# Designing an antibody Fv against an Rha family transcriptional regulator

Target, an Rha family transcriptional regulator from Pseudomonadota: MDDPNAIINKLGGTSAVAQIFNIKPGSVSEWRHTGIPPARLMYLRLAHPEIFSNVPTESKPRDRAASPA

Starting Fv, numbered sequentially along each chain: VH: EVQLVESGGGLVQPGGSLRLSCAASGFTFSRRGMNWVRQAPGKGLEWVGEITNELVDYTTHYAESVKGRFTISRDDSKNSLYLQMNSLKTEDTAVYYCAREQEYSGYEDDPDDGTDPWGQGTTVTVSS VL: DIVMTQTPLSLSVTPGQPASISCKSSQSLLDDDGINYLNWVLQKPGQSPQRLIYEASNRASGVPDRFSGSGSGTDFTLKISRVEAEDVGVYYCMQWLWADTFGQGTKLEIK

Predicted structure:
């Protein structure tokens, strides 16, 4: 299992995770030490499965072909 | 443009109750946490409390000075934030502002790089 | 709670001269990613507060470049390189790492 720091960093850091959950950045900073609460971790696994996969993400820059242009 | 409009202020006696409203527009209200901040006459700004979004089950937090007497709620279908104030004290006399919770500017939906407007405020006077 | 301490609490400045306001926090506002959760807010007479500086050093939209913020961790400074009449009001630092807290405010007046 990934440690909380690895998960938080893969999601873009403390402020990014705070924004995902609409919580104070200090709470996420604290999670780096105490661990991500189980309910929050479960949400992240569902919403951001790519950071928990052992299989490299298929998408290269080309997946941004979903850009409307 | 982002707009926040507070209402519901007035004159009330100590021990009374009052409910403030904040109408929001110009952004996705349901995704943002919200704050109440107050300013007593001639004094500085004081954070009153916050409410989170649906993802975090609308969790609330309050300043110690109001805990147990004030309740923050929201109705995302009406883009509205509320402050129920009970057991009012003369010390609660202030202009009350609603404001969006701060977000890091480098992520999603930062329309103004921190041009994060407050409302005009609504005045609550607690006086016998 | 994080205590925010501003100095000076009052400042009287001749137009065209610089001004500097200090803000100290009781604990570091710097996270592991190098972000300082510190904003500066101005409340002009009779108006609602408006954000001037976010994340210690970034000017909010529409804020003149004579305003600058600096500092990190526990010590922060707001500078106005040339004070103008429109700059009068009360300046607050605020932290948002935890439950928001404000400094006491610094009232800026023109001499």
């Amino acid at each position: 299992m990934d440690d909380p720091n690895a998960i938080i960093n893969k999601l873009g850091g403390t402020s990014a995770v705070a924004q995902i959950f609409n919580i104070k950045p200090g709470s996420v900073s604290e999670w780096r030490h105490t661990g991500i609460p189980p309910a929050r971790l479960m949400y992240l696994r569902l919403a951001h499965p790519e950071i928990f996969s052992n299989v490299p993400t298929e998408s290269k820059p080309r997946d941004r072909a979903a850009s409307p242009a | 443009e982002v707009q926040l409009v507070e209402s519901g202020g007035g004159l009330v006696q100590p021990g009374g109750s009052l409910r403030l409203s904040c109408a929001a527009s110009g952004f996705t209200f349901s995704r943002r946490g919200m704050n109440w901040v107050r300013q007593a006459p001639g004094k500085g700004l004081e954070w009153v409390g916050e409410i989170t979004n649906e993802l975090v089950d609308y969790t609330t937090h309050y300043a110690e000075s109001v805990k147990g007497r004030f309740t923050i709620s929201r109705d995302d279908s009406k883009n509205s934030l509320y402050l129920q104030m009970n057991s009012l004290k003369t010390e609660d006399t202030a202009v009350y502002y609603c404001a969006r919770e701060q977000e890091y500017s480098g992520y999603e939906d930062d329309p103004d790089d921190g041009t994060d407007p407050w409302g005009q405020g609504t005045t609550v006077t607690v006086s016998s | 709670d994080i205590v925010m301490t501003q100095t000076p609490l009052s400042l009287s400045v001749t137009p065209g001269q610089p001004a500097s306001i200090s803000c100290k926090s009781s604990q570091s506002l710097l996270d592991d990613d190098g972000i300082n959760y510190l904003n500066w807010v101005l409340q002009k007479p009779g108006q609602s507060p408006q954000r001037l500086i976010y994340e210690a050093s970034n000017r909010a939209s529409g804020v003149p470049d004579r305003f600058s913020g600096s500092g990190s961790g526990t010590d922060f400074t707001l500078k106005i390189s040339r004070v103008e009449a429109e700059d009068v009001g009360v300046y607050y630092c605020m932290q948002w790492l935890w439950a928001d807290t404000f400094g006491q405010g610094t009232k800026l007046e023109i001499k």

All structures and binding effects described here are computed, and none has been measured.

## Mutant 1

Q: What does VH Asn53→Leu/Val56→Leu do to the starting design, the initial reference?

A: It ranks worse. In the reference, VH Asn53 rests against target Asn22, and VH Val56 against target Phe21 and Ile23. The mutant cannot be placed reliably on the target, so the role of either CDR-H2 leucine is unknown.

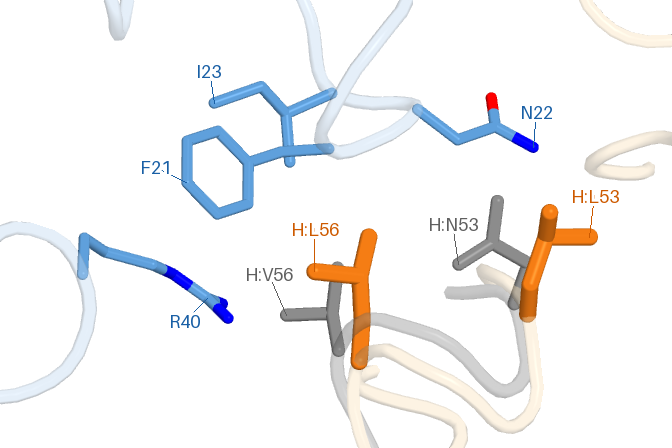
VH Asn53→Leu/Val56→Leu near target Phe21, Asn22, Ile23 and Arg40, with old side chains gray, new ones orange and target residues blue. These views use one predicted model apiece and draw its polar contacts as dashes; the text goes by what most predictions agree on, which may be fewer bonds.

## Mutant 2

Q: How does VH Val56→His/Tyr104→Gln fare?

A: Predicted affinity falls. The replacements alter the hydrophobic contact with target Phe21 and Ile23 and a CDR-H3 contact with target Ser15. Histidine may be too large or polar for the former, but no dependable complex emerges to test this.

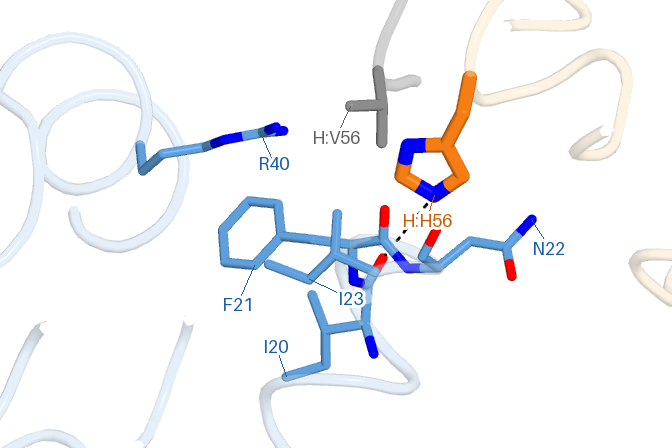
VH Val56→His near target Phe21, Ile23 and Arg40.

## Mutant 3

Q: What follows from VH Glu50→Met/Glu101→Lys?

A: The pair is predicted to be damaging. Both glutamates form salt bridges with target Lys24 in the reference. The new binding geometry is uncertain, but removing one negative charge and reversing another plausibly makes the site less welcoming to that lysine.

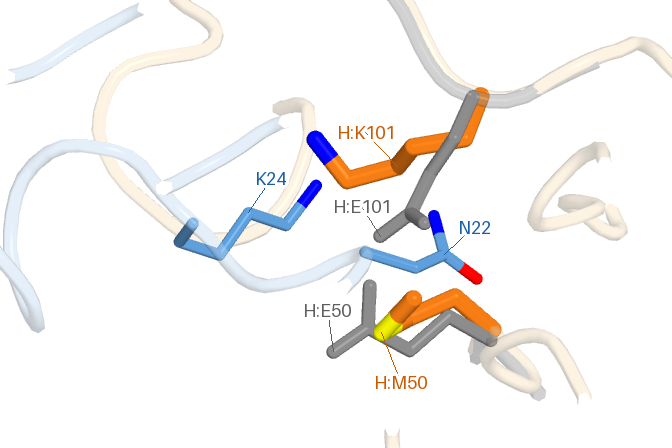
VH Glu50→Met/Glu101→Lys, overlaid on the reference pose, near target Asn22 and Lys24.

## Mutant 4

Q: What happens with VH Gly33→His/Gly114→Ser?

A: The mutant ranks worse. In CDR-H1, the Gly33 backbone hydrogen-bonds to target Asn22, while Gly114 in CDR-H3 has no lasting target contact. Histidine might crowd Asn22, or losing a glycine might strain a loop; the modelled complex is too uncertain to tell.

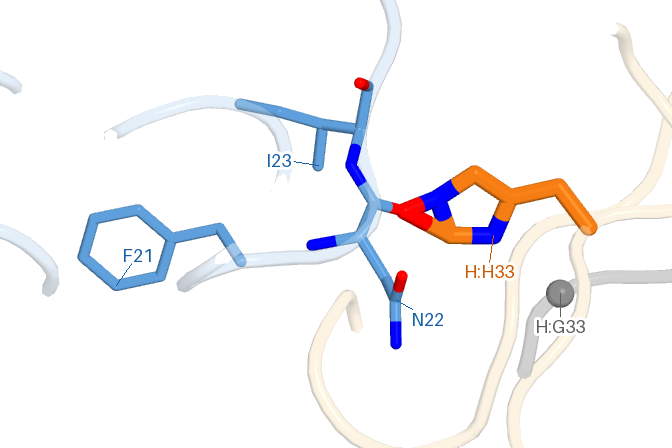
VH Gly33→His beside target Phe21, Asn22 and Ile23.

## Mutant 5

Q: How does VL Tyr37→Phe/Asp100→Gln compare with the reference?

A: It is predicted to diminish binding. VL Tyr37 lies against target Ser15 and Pro25, and VL Asp100 pairs with target Lys24. Glutamine cannot keep that salt bridge, a plausible cost, but without a trustworthy pose the missing tyrosine hydroxyl remains a suspect too.

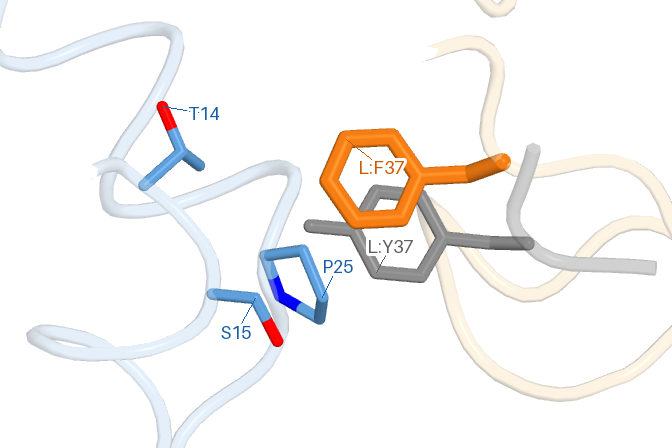
VL Tyr37→Phe near target Thr14, Ser15 and Pro25.

## Mutant 6

Q: What is the effect of VH Glu103→Asn/Tyr107→Leu in CDR-H3?

A: It is predicted to be tolerated, and the reference stays. VH Asn103 still touches target Gln19 but hydrogen-bonds to Asn22 instead. VH Leu107 only grazes target Ala16, whereas tyrosine covers Ser15, Ala16 and Gln19, so the ring seems dispensable in this combination.

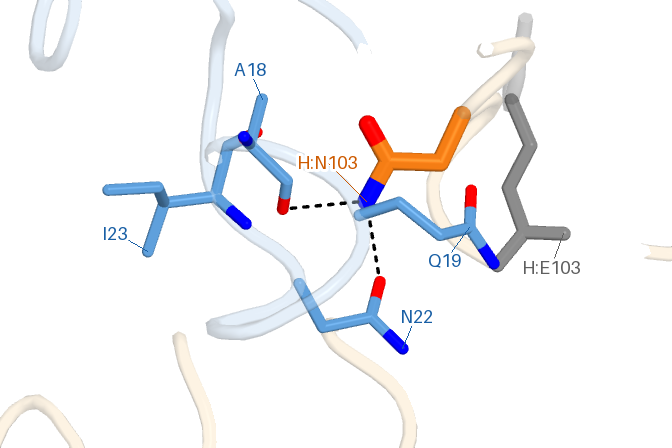
VH Glu103→Asn near target Gln19 and Asn22.

## Mutant 7

Q: Where does VH Val56→Ala/VL Asp33→Met rank?

A: About level with the reference, which is kept. VH Ala56 contacts target Asn22 instead of Phe21 and Ile23. VL Met33 stays against target Gly13 but loses the Thr14 backbone hydrogen bond and Arg32 salt bridge. New contacts from VL Asp31 and Asp32 to target Thr14 may compensate.

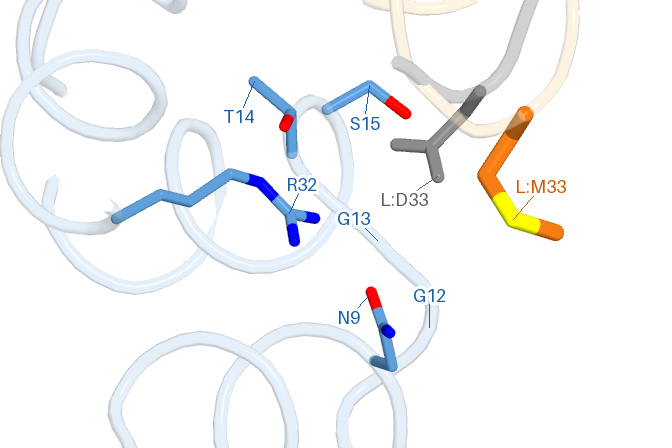
VL Asp33→Met near target Gly13, Thr14 and Arg32.

## Mutant 8

Q: What does VH Glu50→Asp do alone?

A: Predicted affinity is essentially unchanged, and the reference stands. The shorter aspartate keeps the salt bridge with target Lys24, suggesting that charge matters more here than reach.

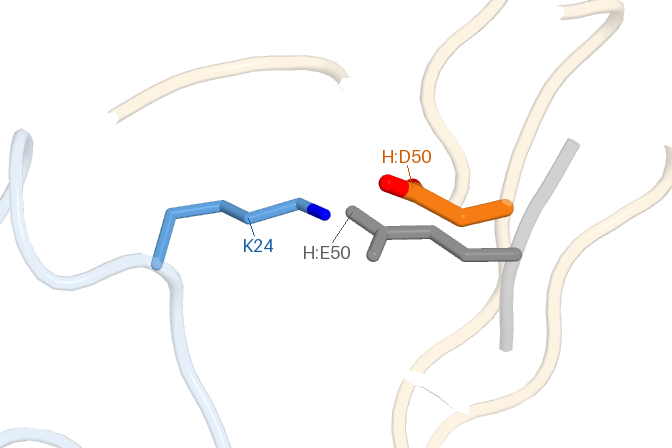
VH Glu50→Asp beside target Lys24.

## Mutant 9

Q: What does VH Thr52→Tyr do alone?

A: Predicted affinity rises sharply, and this becomes the reference. The CDR-H2 threonine merely brushes target Asn22, whereas tyrosine lies against Ile23 and hydrogen-bonds to the Lys24 backbone. VH Tyr104 also gains a backbone hydrogen bond to target Gln19. The larger side chain probably fills underused space, offering both a nonpolar face and a polar tip.

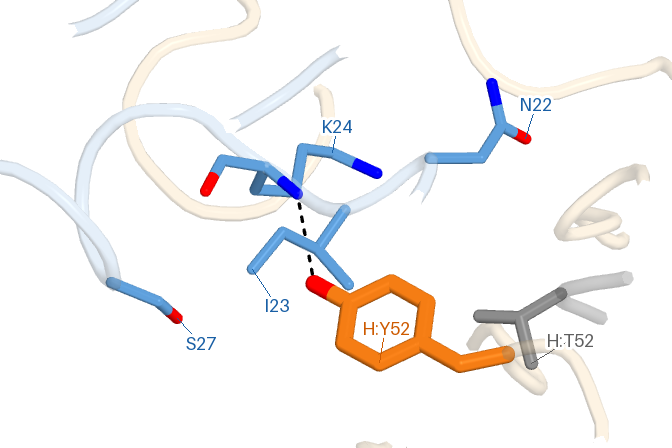
VH Thr52→Tyr near target Asn22, Ile23, Lys24 and Ser27.

## Mutant 10

Q: How does VH Arg32→Gln/Leu55→Asn fare?

A: It ranks far worse. In the reference, VH Arg32 scarcely reaches target Asn22, while VH Leu55 nestles against target Phe21 and Tyr43. No reliable pose emerges, but a polar amide facing those aromatic rings seems the likelier problem.

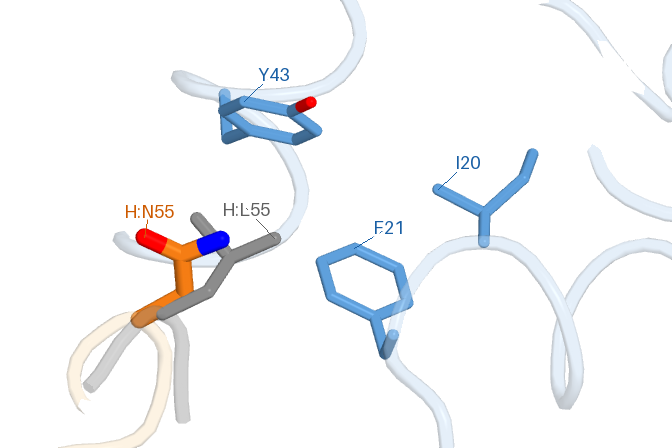
VH Leu55→Asn, overlaid on the reference pose, near target Ile20, Phe21 and Tyr43.

## Mutant 11

Q: What comes of VH Gly33→Ser/Tyr107→Phe?

A: The pair is predicted to be tolerated but is not carried forward. VH Ser33 keeps the backbone hydrogen bond to target Asn22 and adds further bonding and packing there. VH Phe107 meets target Gln19 as tyrosine does. Extra contacts thus need not improve a design's rank.

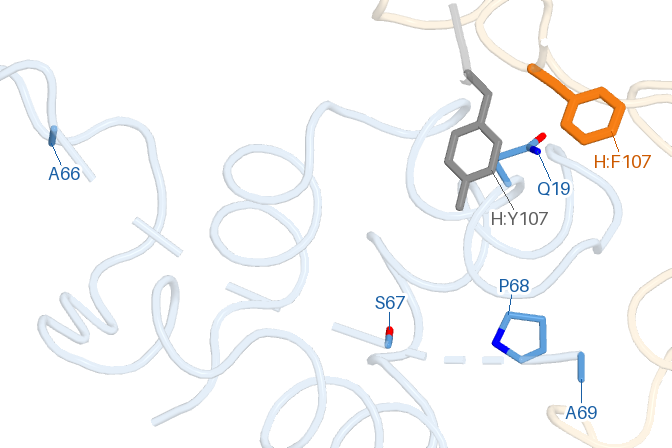
VH Tyr107→Phe near target Gln19 and Ala66 through Ala69.

## Mutant 12

Q: What is the effect of VH Leu55→Asp?

A: Predicted affinity falls steeply. The mutant has no convincing placement, but this single replacement isolates VH position 55. Together with mutant 10, it suggests that target Phe21 and Tyr43 need a hydrophobic partner, since burying a polar or charged group costs favorable interactions with water.

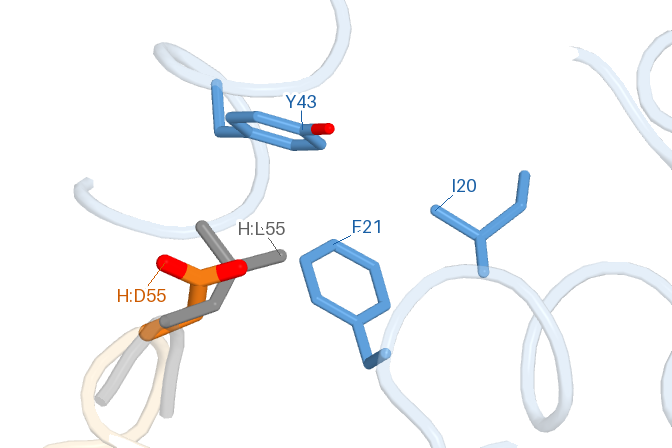
VH Leu55→Asp, overlaid on the reference pose, near target Ile20, Phe21 and Tyr43.

## Mutant 13

Q: What happens with VH Ser105→Ala/VL Leu97→Phe?

A: The pair is predicted to boost binding and joins the reference. In CDR-L3, Phe97 keeps leucine's contacts with target Pro25 and Gly26, including the backbone hydrogen bond, and also reaches Ser29. VH position 105 has no stable target contact before or after.

Elsewhere, VH Tyr104 loses its bond to target Gln19, and VL Tyr37 and Trp98 lose target Ser15 and Ser27, respectively. The broader ring may outweigh these losses, though neither replacement is tested alone.

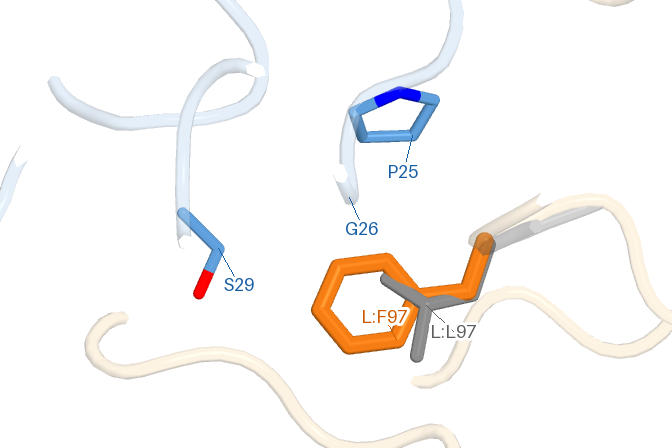
VL Leu97→Phe near target Pro25, Gly26 and Ser29.

## Mutant 14

Q: Where does VH Arg32→Gln/VL Asp33→Ser rank?

A: Worse than the reference. VH position 32 still only skims target Asn22. VL Ser33 trades the bonds to target Thr14 and Arg32 for a hydrogen bond to Ser15. VH Glu103 also loses target Gln19, and VL Asp32 its packing against target Arg32. New VH hydrogen bonds to target Lys24, Ser27 and Arg40 apparently do not compensate.

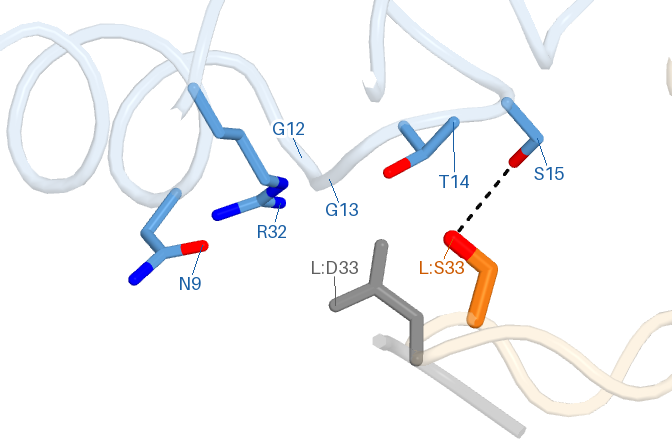
VL Asp33→Ser near target Thr14, Ser15 and Arg32.

## Mutant 15

Q: What follows from VH Asn53→Phe/VL Asp33→Ser?

A: It is predicted to be severely damaging. VH Phe53 leans on target Asn22, giving up asparagine's hydrogen bond to the Phe21 backbone, and VL Ser33 again exchanges target Thr14 and Arg32 for Ser15. The binder shifts: VH Tyr104 gains contacts, but VH Gly33 and Glu103 lose their bonds to target Asn22 and Gln19. As in mutant 1, a larger nonpolar residue may fit VH position 53 poorly.

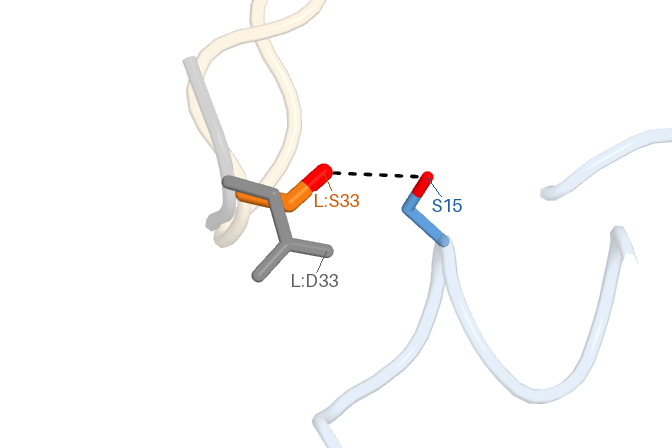
VL Asp33→Ser near target Ser15, with the reference binder overlaid on the new pose.

## Mutant 16

Q: How does VH Glu103→Tyr/VL Asp33→Ser fare?

A: It ranks far worse. VH Glu103 hydrogen-bonds to target Gln19 and Asn22; tyrosine spreads over Ser15, Ala18 and Gln19, bonding to Ser15 and, through its backbone, Asn22. VL Ser33 loses target Thr14 and Arg32 and only grazes Gly12 and Ser15. With hydrogen bonds also gained elsewhere, the contacts do not explain so large a drop.

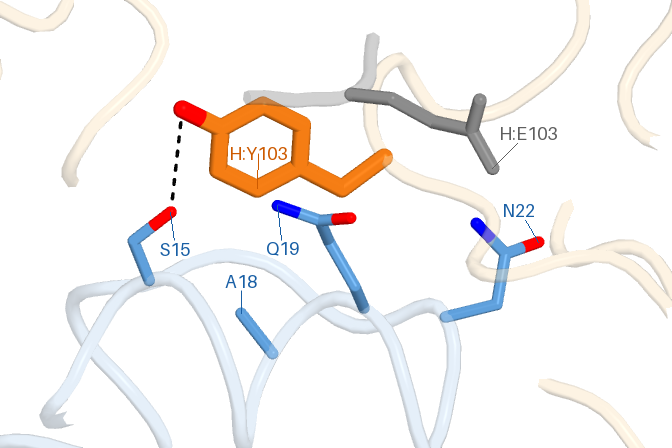
VH Glu103→Tyr near target Ser15, Ala18, Gln19 and Asn22.

## Mutant 17

Q: What comes of VH Tyr104→Pro/VL Ala99→Glu?

A: It is predicted to be advantageous and becomes the reference. VH Pro104 keeps contact with target Ser15 and adds Gln19, whose backbone gains a hydrogen bond from VH Arg31. VL Glu99, like alanine, hardly reaches target Lys24. Proline may stiffen CDR-H3 and glutamate may attract the lysine from a distance, but their effects cannot be separated.

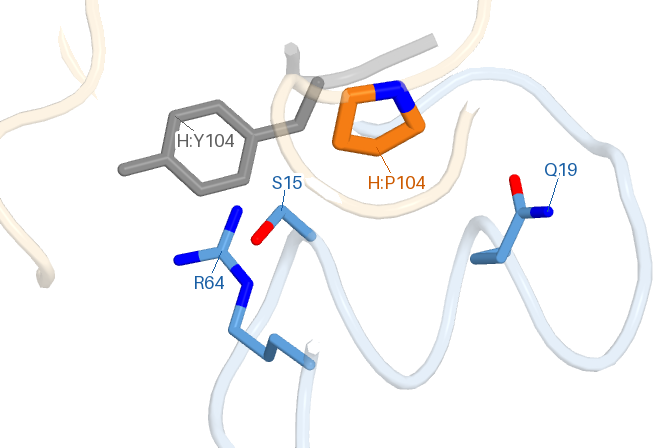
VH Tyr104→Pro near target Ser15, Gln19 and Arg64.

## What the target wants from a binder

Mutant 17 is the best design overall and ranks far better than the start. It carries VH Thr52→Tyr/Tyr104→Pro/Ser105→Ala and VL Leu97→Phe/Ala99→Glu, and its interface is modelled with confidence.

Final Fv: VH: EVQLVESGGGLVQPGGSLRLSCAASGFTFSRRGMNWVRQAPGKGLEWVGEIYNELVDYTTHYAESVKGRFTISRDDSKNSLYLQMNSLKTEDTAVYYCAREQEPAGYEDDPDDGTDPWGQGTTVTVSS VL: DIVMTQTPLSLSVTPGQPASISCKSSQSLLDDDGINYLNWVLQKPGQSPQRLIYEASNRASGVPDRFSGSGSGTDFTLKISRVEAEDVGVYYCMQWFWEDTFGQGTKLEIK

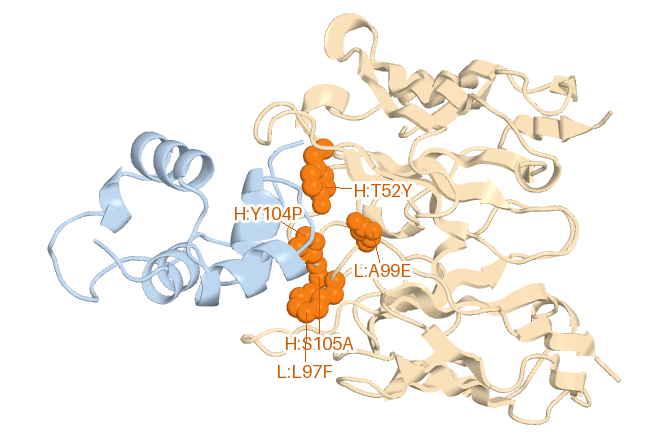
The final complex, with the target pale blue, the binder pale orange and side chains that differ from the start as orange spheres.

The predictions most clearly favor tyrosine at VH 52, against target Ile23 and the Lys24 backbone, and hydrophobic leucine at VH 55, against target Phe21 and Tyr43. They also favor acids around target Lys24, at VH 50, VH 101 and VL 100, with either acid serving at VH 50.

On the weaker evidence of paired replacements, they favor phenylalanine at VL 97 over target Pro25, Gly26 and Ser29, and proline at VH 104 beside target Ser15 and Gln19, along with their partners VH Ala105 and VL Glu99. Small residues appear to suit VH 33 and 56, and modest polar ones VH 53 and 103, while VH 107 is permissive.

The predictions argue against polar residues at VH 55, stripping negative charge from around target Lys24, and bulk at VH 33, 53 or 56. Serine at VL 33 appears only in worse mutants, but never alone, and methionine is tolerated there in a pair, so that position's salt bridge to target Arg32 may not be essential.